# Shaping a minibinder against UreE

A tyrosine sits on a helix of the target, among a proline-containing stretch and neighbouring loops that together form the binding site. The target is the urease accessory protein UreE from Bacillota, and the sequence shown may be a single domain of it. All structures and outcomes here come from computation, with effects judged by interface scoring and none measured in an experiment.

Target sequence: MICEKILGKLENMNIQGKTLEYVDVEWHEAFKKIHRKTTNTGREVGIRLGDSVLKTGLLEGDVLYADQELIIAVRTPPCAVLKARVSPHHPEMIPKVCYEIGNRHAPLFFGEDIYTFVTPYDEPMLRLLSSFHGVEVERAVEALNFQGQISSQVGHSHHHGASPEEVGHS

Starting minibinder, 65 residues: MLFEENDEEVIKKMSPENVKVLRALKSDAKRAKKKKANEDDPEEIARLDNILEAADKYYEYLKKQ

The binder's second helix lies along target P91, I94 and P95, while its third runs from target N103 and H105 past Y99 to F110 and I114. Each mutant is made from the running best and compared with it.

## The binder's third helix

What happens with K57L and Y58V together? Binder K57 rests against target I150, while Y58 meets target I94, C98 and F117 and hydrogen-bonds to the backbone of I114.

Result: The mutant is predicted to bind worse and is dropped. It has no reliable modelled placement. Losing the well-connected tyrosine ring is a likely cause, though the pair does not separate the two effects.

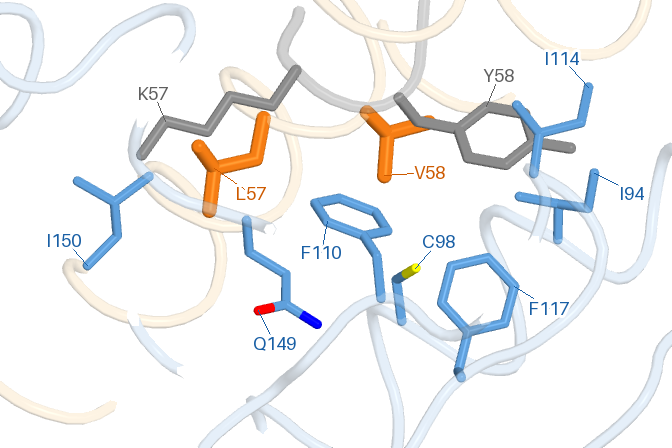
K57L and Y58V, with old side chains in gray, new ones in orange, and target I94, C98, F110, I114, F117, Q149 and I150 in blue. The close-ups each come from a single predicted structure, whose polar contacts are dashed; the text goes by what most predictions agree on, which may be fewer bonds.

What does N50Q do? Binder N50 hydrogen-bonds to target H105 and touches Q153.

Result: The score is about level, and the starting design stays. The longer amide only grazes target Y99, N103 and H105. The binder shifts, gaining some contacts and losing others, which may balance out.

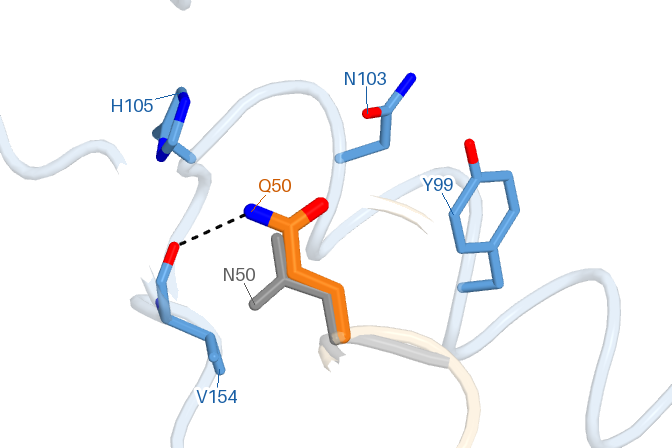
N50Q near target Y99, N103, H105 and V154, with the old binder overlaid on the new pose.

## The helices facing target P95 and N103

How does A24F fare? Binder A24, on the second helix, sets its methyl group against target P95.

Result: This mutant outperforms the start in silico and becomes the running best. F24 reaches target P91 and E92 as well as P95, and a shift in pose brings binder D28 against target Y99. The proline rings probably offer a good nonpolar surface for an aromatic face.

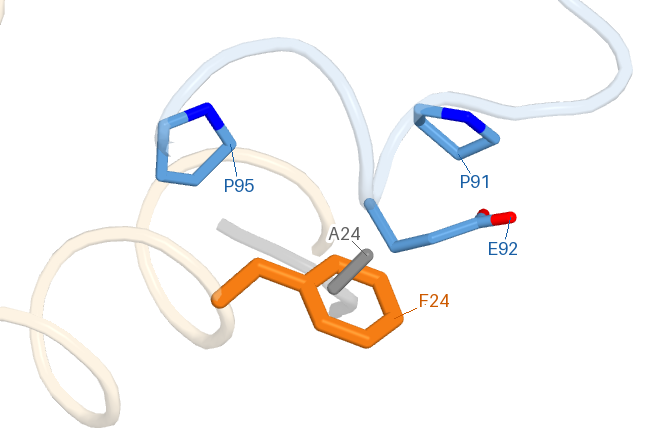
A24F beside target P91, E92 and P95.

What comes of combining D28W with R47Q? Binder D28 now touches target P95 and Y99, and R47, on the third helix, lies against target N103.

Result: The pair is predicted to be very harmful and is not kept. No dependable complex emerges. The bulk of tryptophan, the loss of arginine or both could be responsible.

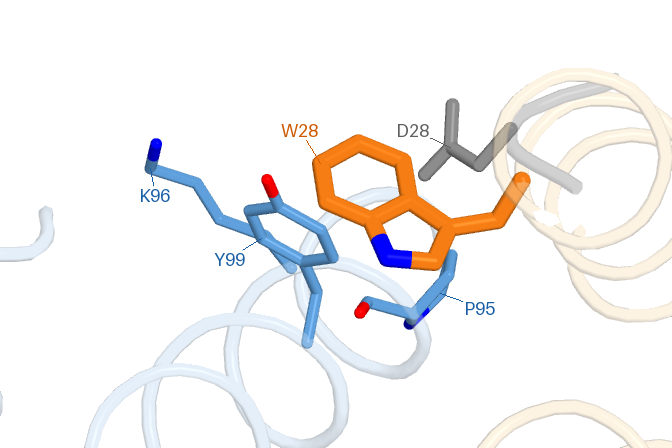
D28W with target P95, K96 and Y99.

What about D49P? Binder D49 lies in the third helix and has no consistent contact with the target.

Result: The mutant is far inferior by the score, and its position on the target is uncertain. Proline lacks the backbone NH needed for helical hydrogen bonding, so it may distort a helix that carries much of the interface.

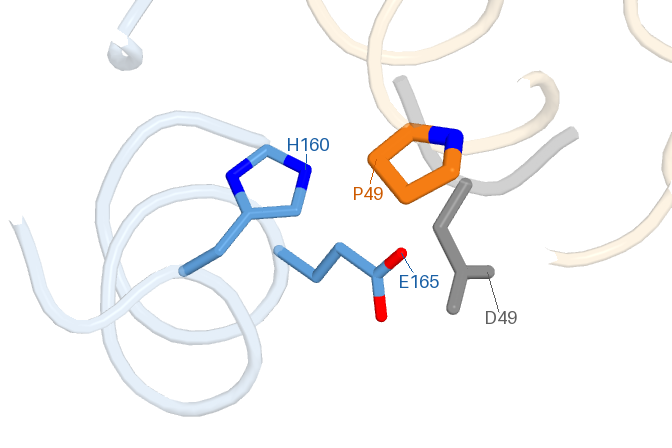
D49P overlaid on the earlier pose, with target H160 and E165.

How does the design respond to L25M? Binder L25, in the second helix, leans on target P95.

Result: Predicted binding is much worse, so leucine stays. The mutant cannot be placed with confidence. Methionine is also nonpolar, but its flexible, unbranched chain may fill this space less well.

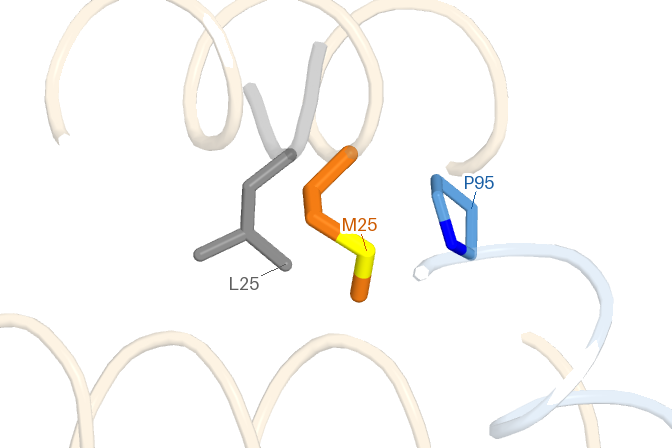
L25M next to target P95.

What is the effect of R47L alone? The binder's arginine contacts target N103.

Result: It underperforms badly in silico, with no trustworthy pose. Both mutants that remove R47 fare poorly, suggesting that its length or charge matters near this polar part of the target.

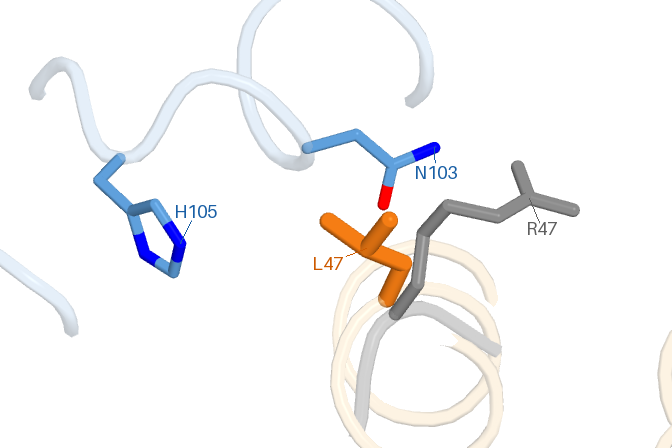
R47L superimposed on the earlier pose, with target N103 and H105.

Where does V21T lead? Binder V21, on the second helix, sits against target I94.

Result: The substitution is predicted to be strongly harmful and is discarded. No convincing arrangement is found. Threonine has nearly the shape of valine, so the likely cost is a hydroxyl in a nonpolar contact.

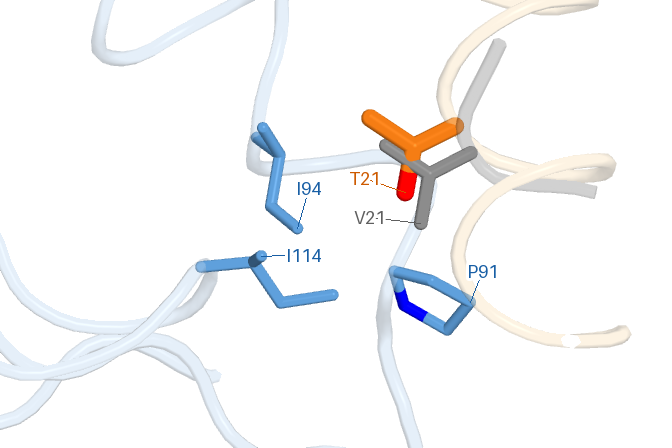
V21T placed on the earlier pose, with target P91, I94 and I114.

## The binder's N terminus and the surfaces at target Y99 and I114

What follows from L2F? Binder L2 lies in the N-terminal loop and makes no lasting contact with the target.

Result: The mutant is inferior by the score, leaving A24F as the only retained substitution. F2 also stays off the target, but the pose moves. Binder R47 gains target Y99, while binder F24, D28 and Y61 lose their packing against target P95, Y99 and D113, respectively. The contacts do not explain how this distant change moves the binder.

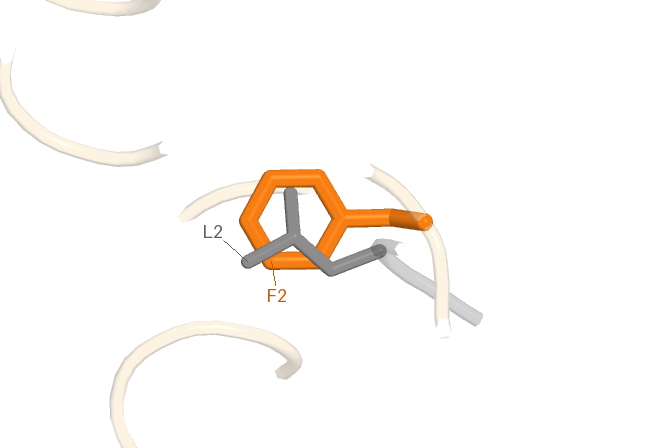
L2F, with no target residue near enough to draw.

How does I51G compare? Binder I51, in the third helix, presses against target Y99 and N103.

Result: The mutant is predicted to bind far better and takes over as the running best. G51 only brushes target Y99, G102 and N103, while binder A32 now reaches Y99. Glycine usually costs a helix some stability, but here removing the side chain may relieve crowding against the target helix.

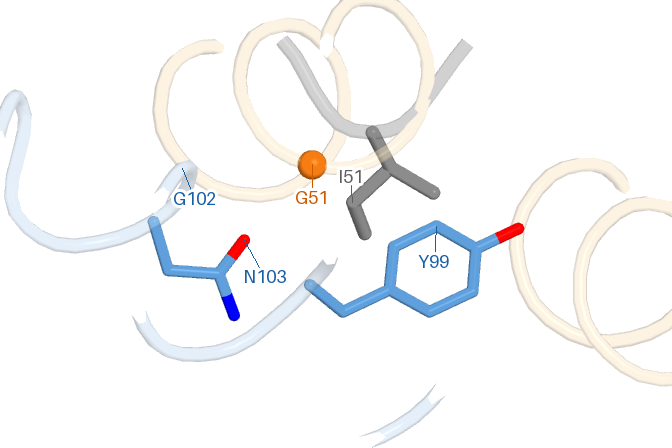
I51G facing target Y99, G102 and N103.

What does N18D bring? Binder N18, in the second helix, makes only glancing contact with target I114.

Result: By the score it is far inferior, and asparagine stays. The complex is not modelled reliably. So faint a contact explains little, although a new negative charge may be unwelcome beside nonpolar I114.

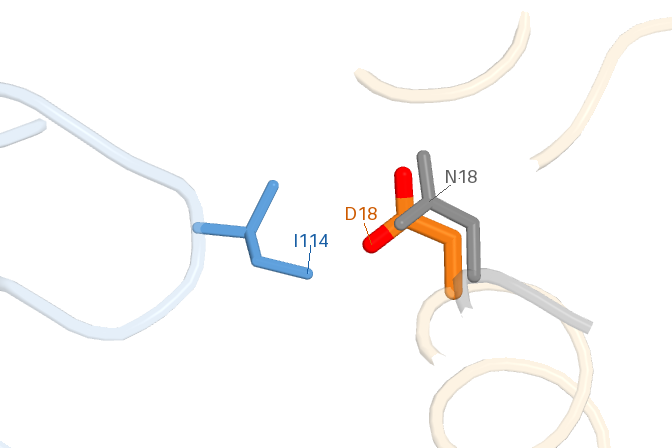
N18D overlaid on the earlier pose, beside target I114.

And G51V? The binder's glycine lies just within reach of target Y99, G102 and N103.

Result: Valine underperforms glycine by a wide margin in silico, so G51 is kept. V51 contacts target Y99, but binder A32 loses its own contact with that ring. Valine and isoleucine both branch close to the backbone, which supports the idea that this spot has little room.

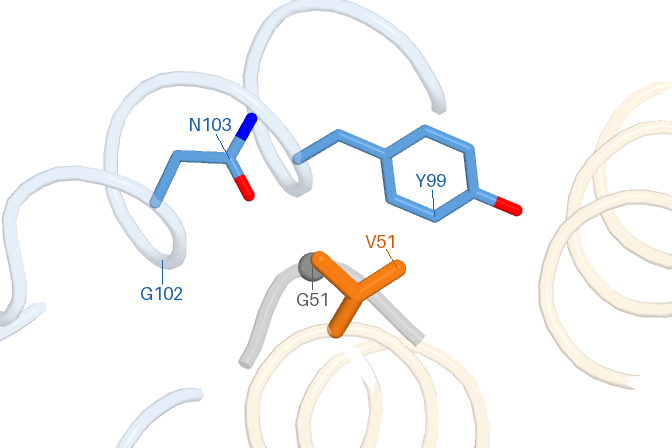
G51V with target Y99, G102 and N103.

What happens when V21A accompanies Y61P? Binder V21 touches target I94, and Y61, late in the third helix, lies on target F110 and I114 and hydrogen-bonds to the backbone of D113.

Result: This mutant is predicted to bind much worse and is set aside. It yields no credible pose. Proline removes the ring and its hydroxyl and may disrupt the helix, while alanine shrinks a nonpolar contact. The share of each is unknown.

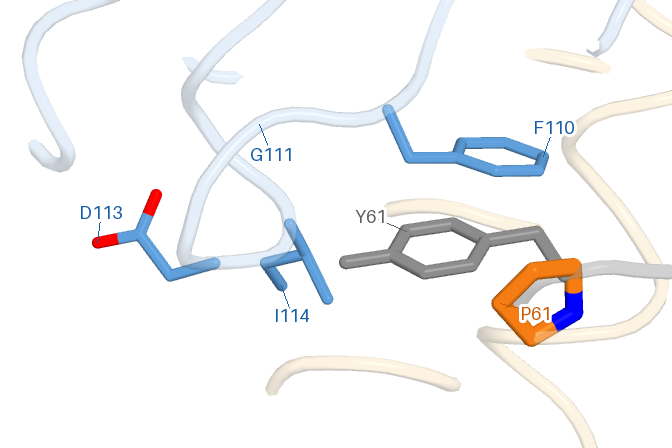
Y61P superimposed on the earlier pose, with target F110, G111, D113 and I114.

## The middle of the interface and its flanks

How do D28Y and A55I fare together? In the running best, binder D28 touches target P95, and A55, on the third helix, has no regular partner on the target.

Result: The pair is predicted to be helpful, and both substitutions join the running best. Y28 spreads across target P95, K96, Y99 and P164, and I55 meets Y99 too. Binder A32 loses Y99, and binder R47 trades packing against target N103 for a backbone hydrogen bond. Fuller coverage of Y99 plausibly explains the gain, but neither substitution can be credited alone.

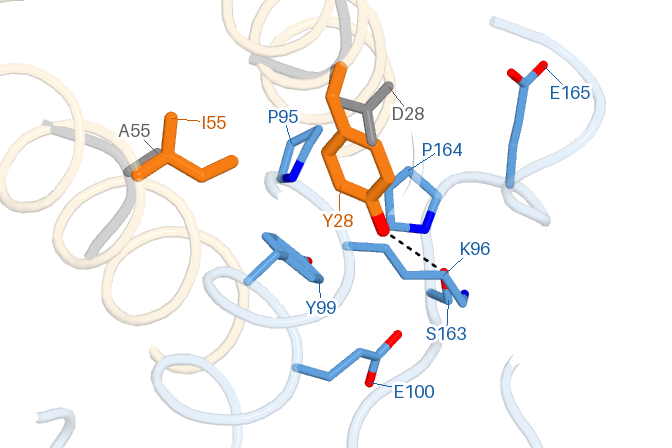
D28Y and A55I with target P95, K96, Y99, E100, S163, P164 and E165, the old binder overlaid on the new pose.

What does the charge reversal K20E do? Binder K20, on the second helix, rests on target P91.

Result: It is predicted to be harmless but no help, and K20 stays. E20 merely skims P91, suggesting that neither this contact nor its charge contributes much.

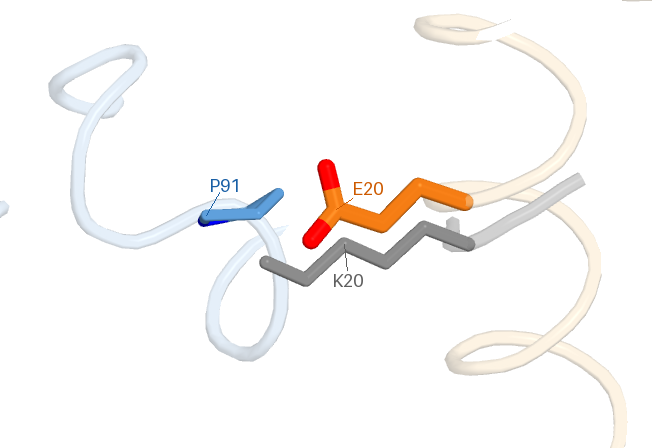
K20E beside target P91.

What is the outcome of K57G? Binder K57 now makes only light contact with target F110, I150, S151 and S152.

Result: The score is essentially unchanged, and the running best stands. G57 grazes target F110 and I150, and binder A54 gains contact with target C98. The lysine seems dispensable, which hints that Y58V caused the loss seen with K57L, although that was in a different background.

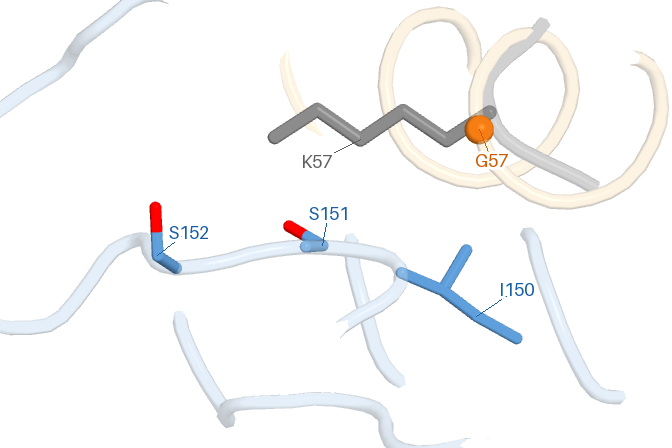
K57G near target I150, S151 and S152.

## The whole interface

The overall best design carries A24F, D28Y, I51G and A55I. It is far superior to the start by the score, and its interface is predicted with confidence.

Final sequence: MLFEENDEEVIKKMSPENVKVLRFLKSYAKRAKKKKANEDDPEEIARLDNGLEAIDKYYEYLKKQ

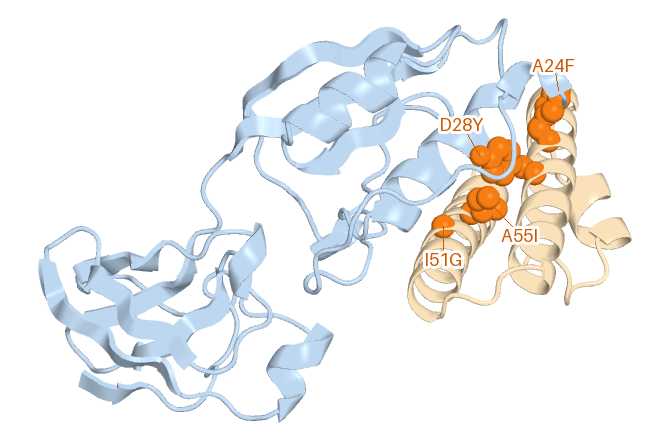
The final complex, with the target in pale blue, the binder in pale orange and the side chains that differ from the start as orange spheres.

What does this target want from a binder? The predictions favor aromatic and nonpolar side chains along the target helix from P91 to Y99. Binder F24 covers the prolines, with V21 against target I94 and L25 against P95. Binder Y28 and I55, supported only as a pair, flank target Y99. At binder position 51, opposite target Y99, G102 and N103, glycine is strongly preferred to valine or isoleucine.

The predictions also favor keeping binder R47 beside target N103, and the tyrosines at binder positions 58 and 61, which combine packing around target F110 with hydrogen bonds to the backbone of I114 and D113. The evidence for those tyrosines comes from their contacts and from double mutants. Binder E17 and K35 form modelled hydrogen bonds to target Y115 and the backbone of A162, respectively, but their importance is untested.

Binder positions 20 and 57 appear tolerant. The predictions disfavor proline in the third helix, phenylalanine at position 2 and even the modest-looking N18D, V21T and L25M, so along the second helix a similar side chain is not necessarily a safe replacement.